# Reading an antibody interface on a cupin domain

The target, a cupin type-2 domain-containing protein from Eubacteriales: MLNRAKEQKTDIIEHLRGGEGTVIRKTLLAPGDSFGKFKMCAVLTLEPGCTIGEHAHMPDAEFCWLLEGELVIADGGAEHTVYPGDAWICGGGDSHYTKNCSDKNAVFLAIVTE

The starting antibody Fv: VH: QVQLVQSGAEVKKPGASVKVSCKASGYTFTVNVVSWVRQAPGQGLEWMGVIFGGSTPTYAQKLQGRVTMTTDTSTSTAYMELRSLRSDDTAVYYCARQFRGGLEVWGQGTTVTVSS VL: DIQMTQSPSSLSASVGDRVTITCRASEDTERDLSWYQQKPGKAPKLLIYAASYLQTGVPSRFSGSGSGTDFTLTISSLQPEDFATYYCQQSYSRKTFGQGTKLEIK

Modelled complex:
Amino acid sequence: MLNRAKEQKTDIIEHLRGGEGTVIRKTLLAPGDSFGKFKMCAVLTLEPGCTIGEHAHMPDAEFCWLLEGELVIADGGAEHTVYPGDAWICGGGDSHYTKNCSDKNAVFLAIVTE
Amino acid sequence: QVQLVQSGAEVKKPGASVKVSCKASGYTFTVNVVSWVRQAPGQGLEWMGVIFGGSTPTYAQKLQGRVTMTTDTSTSTAYMELRSLRSDDTAVYYCARQFRGGLEVWGQGTTVTVSS
Amino acid sequence: DIQMTQSPSSLSASVGDRVTITCRASEDTERDLSWYQQKPGKAPKLLIYAASYLQTGVPSRFSGSGSGTDFTLTISSLQPEDFATYYCQQSYSRKTFGQGTKLEIK
């Protein structure tokens, strides 16, 4: 299955999980296109000052990989700044939030699976 | 073990401001996610906004421009300030620790009365 | 904002009854829904998070189900301490409470 960049659906989601501003989500694979393996497979963009609010991953897990910019994530009871090439995961009943505290767009791959 | 203790009751006139404090104990405050919720007499719960670890908060749309939420990590204290008070802002104001999307620990509430 | 409508607004029940309260969202909330119990003069208490997961310390007679727009809180065998007002709250886009359901002793 090939999904051309031109045909990838883009959603603008406001105040996702109680966050500030918008999340621009470009869906790389629709849920039906992953043979039921991915609940989400998308590239997410957070403009400066945008956030994704605190939420749980249960029973699923979310893998993330930063492509551009920088983000602050909550993990292990602390905040961490992540840079391009860094990867992180939230699952097992844990929760997280994500913030773009920089002056540049942050772009990351996100995959949610059970 | 986790507790949220709020500041005492306030009586205010229309047009004034109120700042309610919420002191946390029993956990690390630096990644704390705090929501504020109010309840007018005889009414349901109304979410006011949320702040993540001292970052830019997100507010309920109807309160945008009148509310400011902040944190002071050195004292493990969250603050909510509501400006340009009106009589319909009379309510009990709660802070609550958010975890897994739920408001799992609540402060005792702070009564704010706005009267002419 | 996503609007949350609870049904019924109030109900009367006896100890031992099975009670069901519903909550409907105006838009898809996935599973970002929580349930709260509030007694007069007290802060609310979290019962259920993420639609169906029981908060630590909450009795197993409470359960939650649903996803998307339709959610249900069930009390399998009502106890005297369960007479209270119950609220749902969506957390998918900002947060919005339902208007509440008052559960009274018959």

Residues are numbered sequentially along each chain. All structures and binding outcomes here are computational predictions, not experimental measurements.

The site combined strands and loops. The target's H15–E20 loop met light-chain CDR-L1 and CDR-L3 and heavy-chain CDR-H2. Target G53–A56 lay against the heavy-chain CDRs, which also reached target G77–E79, Y97 and K99.

## 1. Heavy-chain T30A with light-chain S91A/Y92F

Heavy-chain T30 and light-chain S91 only grazed the target, while light-chain Y92 packed against target L16 and R17 and shared a backbone hydrogen bond with R17. The variant ranked higher and became the working design. F92 kept those contacts, suggesting that the hydroxyl was dispensable, though no substitution could be credited individually.

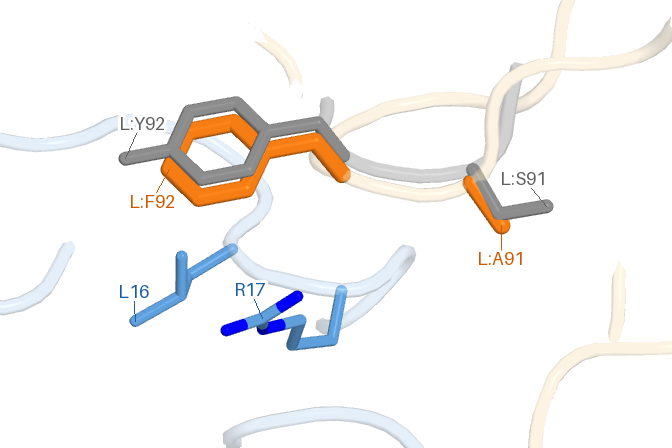
Light-chain S91A/Y92F near target L16 and R17, with old side chains gray, new ones orange and target residues blue. These views use one predicted model apiece and draw its polar contacts as dashes; the text follows the consensus of the predictions, so the two can differ.

## 2. Light-chain A91K/F92L

In CDR-L3, A91 brushed target R17 and G18, and F92 rested on target L16 and R17. This pair ranked lower. K91 gained nothing, and L92 kept the backbone bond but lost the packing. Leucine may cover this surface less well than a flat ring.

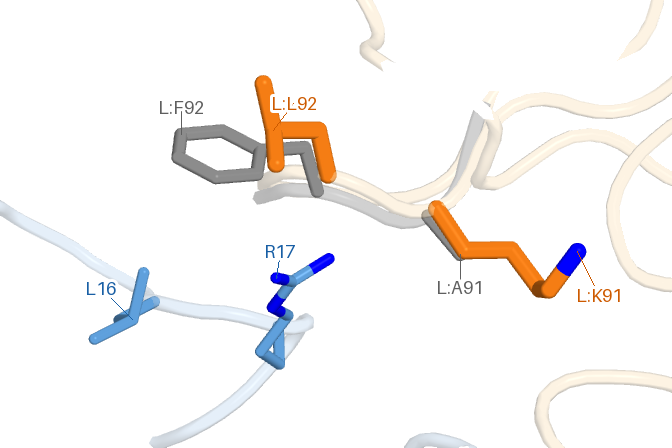
Light-chain A91K/F92L beside target L16 and R17.

## 3. Heavy-chain T58N with light-chain Y53F

Heavy-chain T58 hydrogen-bonded to the target's G18–E20 backbone and E20 side chain, and light-chain Y53 lay against target M58. The ranking was about level, so the working design stayed. In a shifted pose, N58 lost those bonds and F53 met target P59. New bonds from heavy-chain T56 to target Y97 and K99 may have compensated.

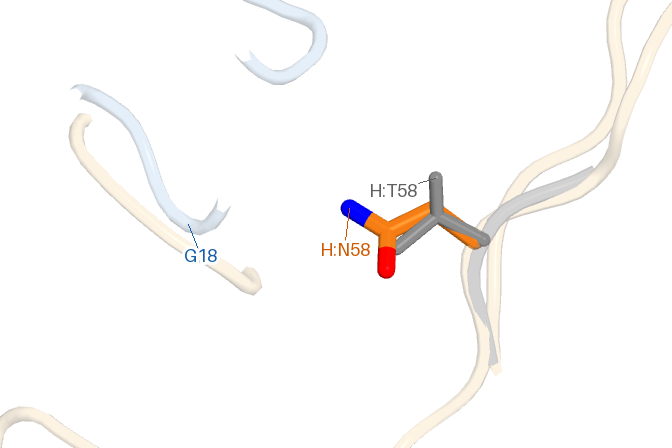
Heavy-chain T58N near target G18, with the old binder laid onto the new pose.

## 4. Heavy-chain T58L with light-chain F92D

Both original residues held the same target loop, heavy-chain T58 at G18–E20 and light-chain F92 at L16 and R17. The design ranked far lower and had no reliable pose. Leucine has no hydrogen-bonding side chain and aspartate has no ring, so either loss could have mattered.

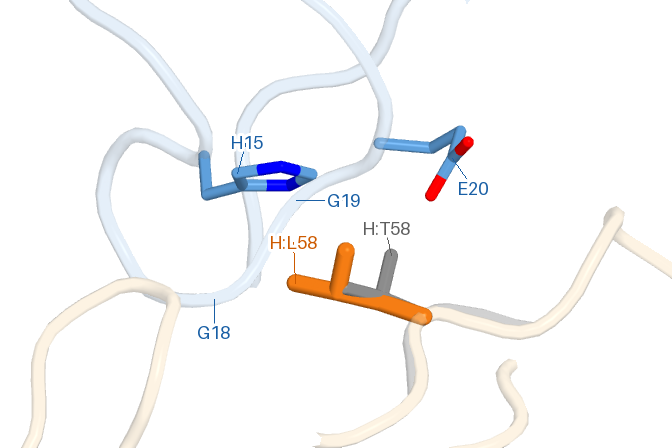
Heavy-chain T58L laid onto the earlier pose, with target H15 and G18–E20.

## 5. Heavy-chain F99D

F99, in CDR-H3, made only glancing contact with target E54 and S95. Aspartate ranked lower. It hydrogen-bonded to S95 but brought a negative charge close to E54, and heavy-chain R100 lost its bond to target G93. Repulsion plausibly contributed, as might the loss of the ring.

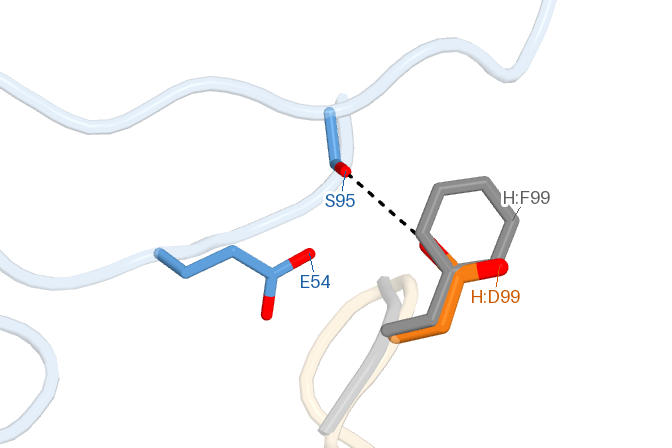
Heavy-chain F99D beside target E54 and S95.

## 6. Heavy-chain G53Y

This CDR-H2 glycine sat at the edge of contact with target E79, Y97 and K99. With tyrosine, the design ranked far lower and could not be placed confidently. There may have been no room for a large ring.

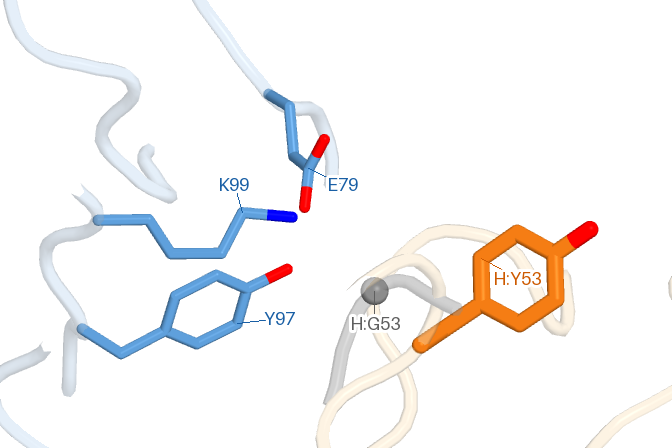
Heavy-chain G53Y near target E79, Y97 and K99.

## 7. Heavy-chain G53N

Asparagine replaced the same glycine beside target E79, Y97 and K99. It also ranked far lower, with an uncertain pose. Since a smaller, polar residue fared like tyrosine, the position probably needs glycine's tiny size or its freedom to adopt unusual backbone angles.

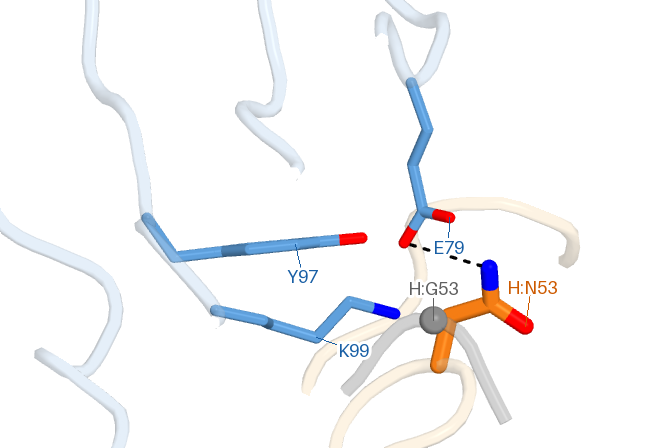
Heavy-chain G53N near target E79, Y97 and K99.

## 8. Heavy-chain R100S with light-chain F92H

Heavy-chain R100 packed against target A56 and hydrogen-bonded to target E54 and G93, while light-chain F92 covered target L16 and R17. The result ranked far lower, and no dependable pose emerged. Serine lacks arginine's reach and histidine is more polar than phenylalanine, but their effects could not be separated.

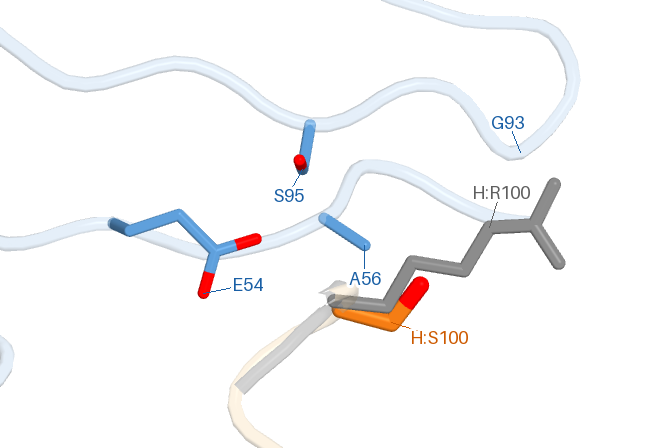
Heavy-chain R100S with target E54, A56, G93 and S95.

## 9. Heavy-chain T56S/F99N with light-chain F92Y

Heavy-chain T56 skimmed target E20, heavy-chain F99 skimmed target E54 and S95, and light-chain F92 lay on target L16 and R17. Together the substitutions ranked lower. S56 made little contact, Y92 matched phenylalanine's contacts, and N99 bonded to S95. Both designs with a small polar residue at 99 had now slipped, hinting that the ring mattered, although asparagine was not tested alone.

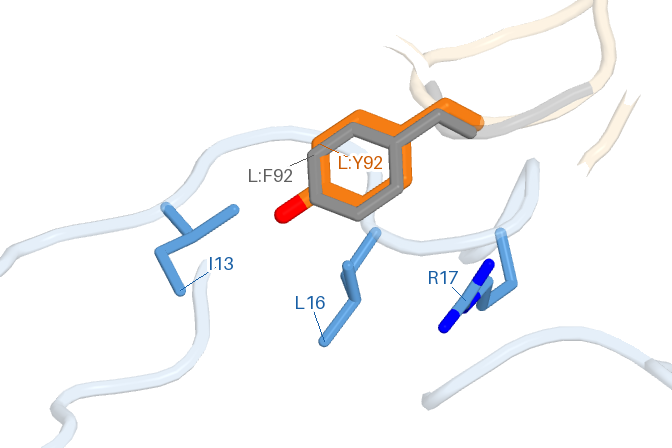
Light-chain F92Y beside target I13, L16 and R17.

## 10. Heavy-chain F52I/G53S/F99M

F52 packed against target G19, G53 and Y97, whereas heavy-chain G53 and F99 were scarcely in contact. The trio ranked far lower, without a trustworthy pose. Losing the glycine could have been enough, given designs 6 and 7, but two aromatic rings went with it.

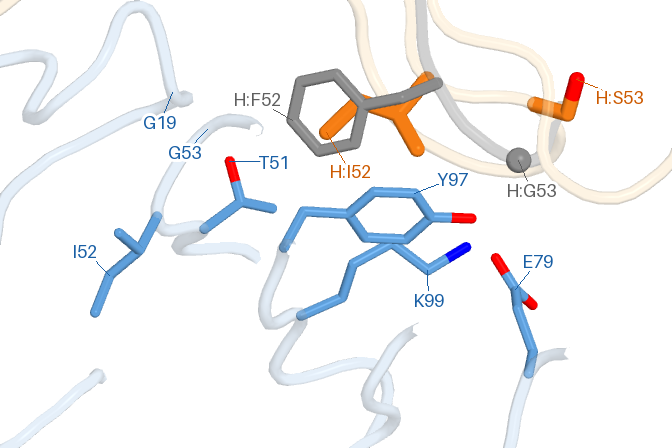
Heavy-chain F52I/G53S among target G19, T51–G53, E79, Y97 and K99.

## 11. Heavy-chain T58Y with light-chain F92L

Heavy-chain T58 bonded to target G18–E20, and light-chain F92 leaned on target L16 and R17. This design ranked far lower and lacked a settled pose. L92 had still allowed a pose in design 2, so suspicion fell on tyrosine crowding the target loop.

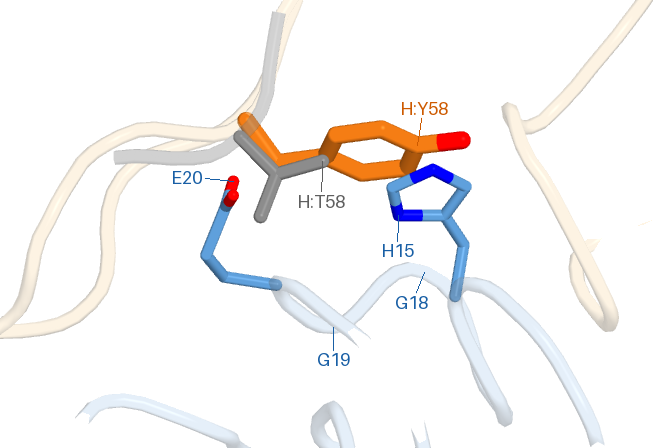
Heavy-chain T58Y against target H15 and G18–E20.

## 12. Heavy-chain S55E with light-chain S93Y

Heavy-chain S55 hydrogen-bonded to target K99, and light-chain S93 shared a backbone bond with target G18 in the working design. The combination ranked far lower. Yet E55 formed a salt bridge with K99, and Y93 kept the backbone bond while adding packing against target I13. These contacts did not explain the drop.

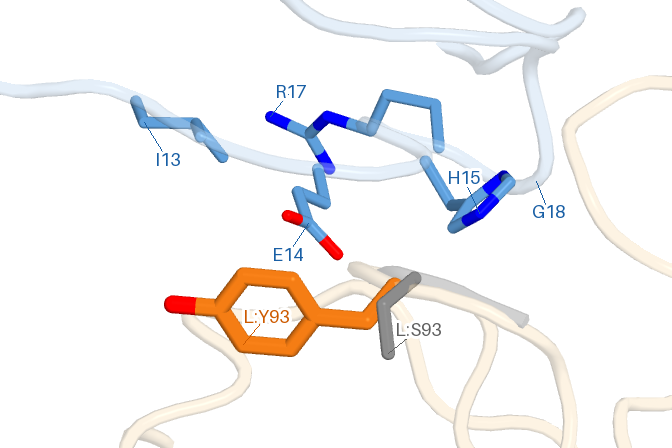
Light-chain S93Y with target I13–H15, R17 and G18.

## 13. Heavy-chain G53K/G101S

Heavy-chain G53 lay near target E79, Y97 and K99, and the backbone of G101, in CDR-H3, bonded to target E54. With both replaced, the design ranked far lower and its pose was in doubt. That fitted the earlier results at heavy-chain 53, so the effect of G101S remained unknown.

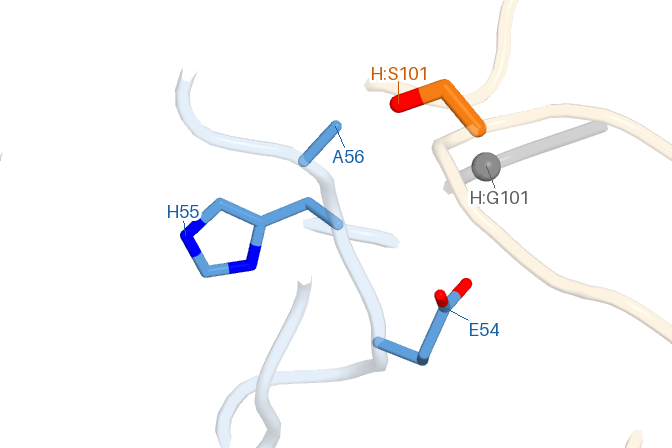
Heavy-chain G101S laid onto the earlier pose, with target E54, H55 and A56.

## 14. Light-chain S93P

S93 held target G18 through a bond between their backbones. Proline ranked far lower, with no convincing pose. It lacks a backbone NH and restricts the chain's shape, either of which could have disrupted the pairing of CDR-L3 with the target loop.

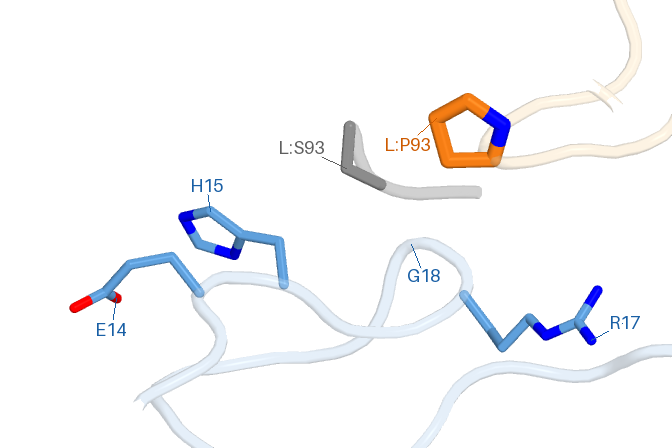
Light-chain S93P near target E14, H15, R17 and G18.

## 15. Heavy-chain E104D with light-chain S93G

Heavy-chain E104 had no lasting target contact, and light-chain S93 made its backbone bond to target G18. The pair ranked higher and was carried forward as the working design. G93 kept that bond, D104 stayed off the interface, and light-chain R94 lost a bond to target H15. Glycine may have eased the loop's fit, but the contacts did not account for the gain, and neither substitution was isolated.

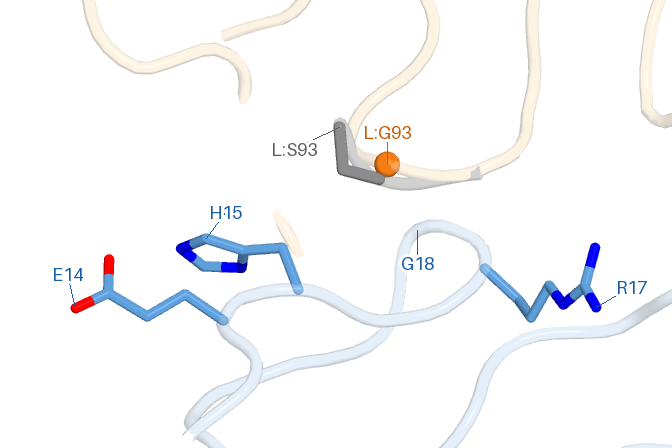
Light-chain S93G near target E14, H15, R17 and G18.

## 16. Heavy-chain T58W with light-chain G93D

Heavy-chain T58 and light-chain G93 both hydrogen-bonded to the target's G18–E20 stretch. Their replacement ranked far lower and gave no credible pose. Tryptophan may have been too bulky, like leucine and tyrosine before it, though each came with a second substitution.

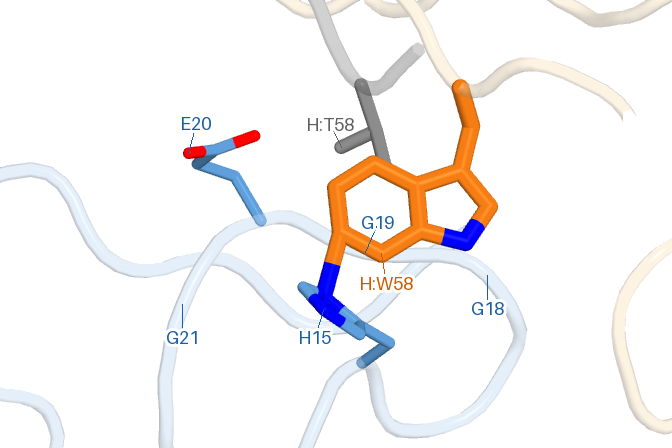
Heavy-chain T58W against target H15 and G18–G21.

## 17. Heavy-chain F52H

In the working design, F52 packed against target G53 and Y97. Histidine ranked higher, and this variant became the new working design. H52 retained that packing, added contact with target E54 and hydrogen-bonded to its backbone, while its own backbone bonded to target K99. A ring that can both pack and hydrogen-bond probably suited the exposed target backbone here.

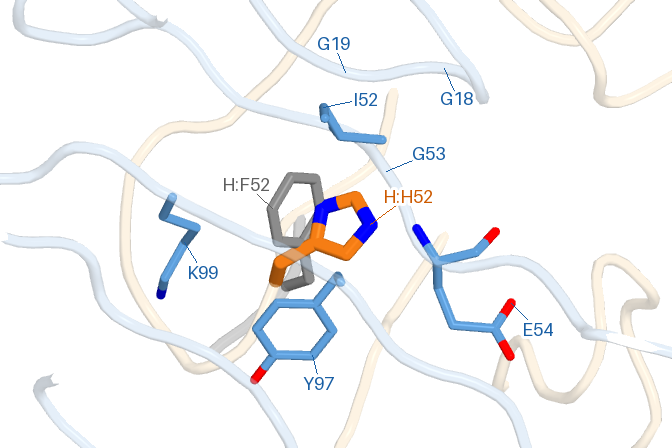
Heavy-chain F52H among target G18, G19, I52–E54, Y97 and K99.

## 18. Heavy-chain V31T

V31, in CDR-H1, sat against target G77 and A78. Threonine ranked far lower, and the pose became unreliable. The two residues are nearly the same shape, so the likely cost was putting a hydroxyl in place of a methyl group at a nonpolar contact.

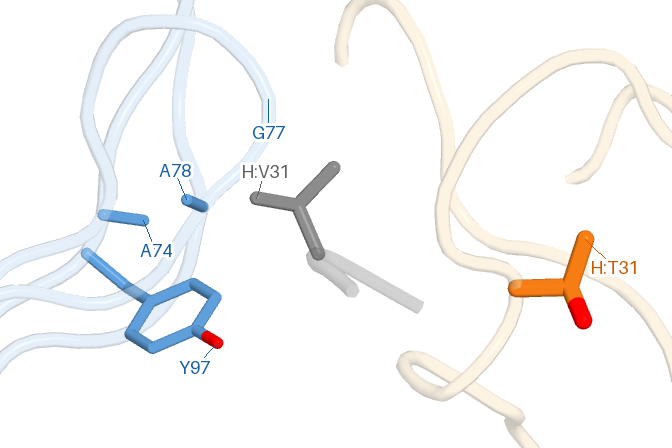
Heavy-chain V31T laid onto the earlier pose, with target A74, G77, A78 and Y97.

## What the predictions favor for this target

Design 17 was the best overall, carrying heavy-chain T30A/F52H/E104D and light-chain S91A/Y92F/S93G. It ranked far higher than the start and had a confidently predicted interface.

Its sequence: VH: QVQLVQSGAEVKKPGASVKVSCKASGYTFAVNVVSWVRQAPGQGLEWMGVIHGGSTPTYAQKLQGRVTMTTDTSTSTAYMELRSLRSDDTAVYYCARQFRGGLDVWGQGTTVTVSS VL: DIQMTQSPSSLSASVGDRVTITCRASEDTERDLSWYQQKPGKAPKLLIYAASYLQTGVPSRFSGSGSGTDFTLTISSLQPEDFATYYCQQAFGRKTFGQGTKLEIK

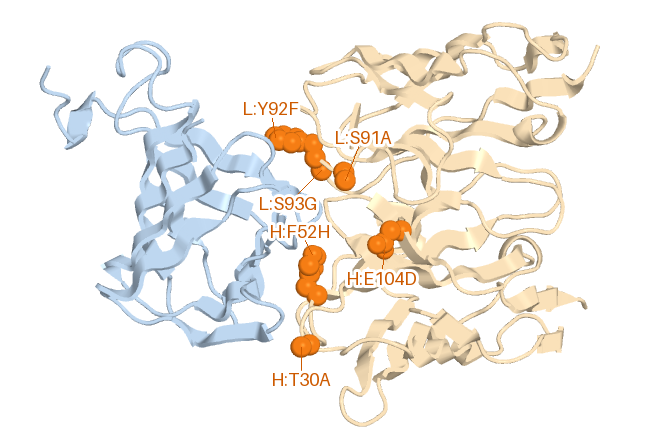
The final complex, with the target pale blue, the binder pale orange and side chains that differ from the start as orange spheres.

Along the target's H15–E20 loop, the predictions favor an aromatic ring at light-chain 92, glycine at light-chain 93 and the small, hydrogen-bonding heavy-chain T58, though the evidence for these came from combined substitutions. Light-chain E30 and D32, never varied, supplied salt bridges to target R17.

Around target E54, the modelled interface rests on hydrogen bonds from heavy-chain H52, Q98, R100 and G101, with histidine's polar ring preferred over phenylalanine at 52. Elsewhere in the heavy chain, the predictions favor nonpolar V31 against target G77 and A78, glycine at 53 and phenylalanine at 99.

They argue against any tested side chain at heavy-chain 53, bulk at heavy-chain 58, a hydroxyl at heavy-chain 31, aspartate at heavy-chain 99 beside target E54, and proline at light-chain 93.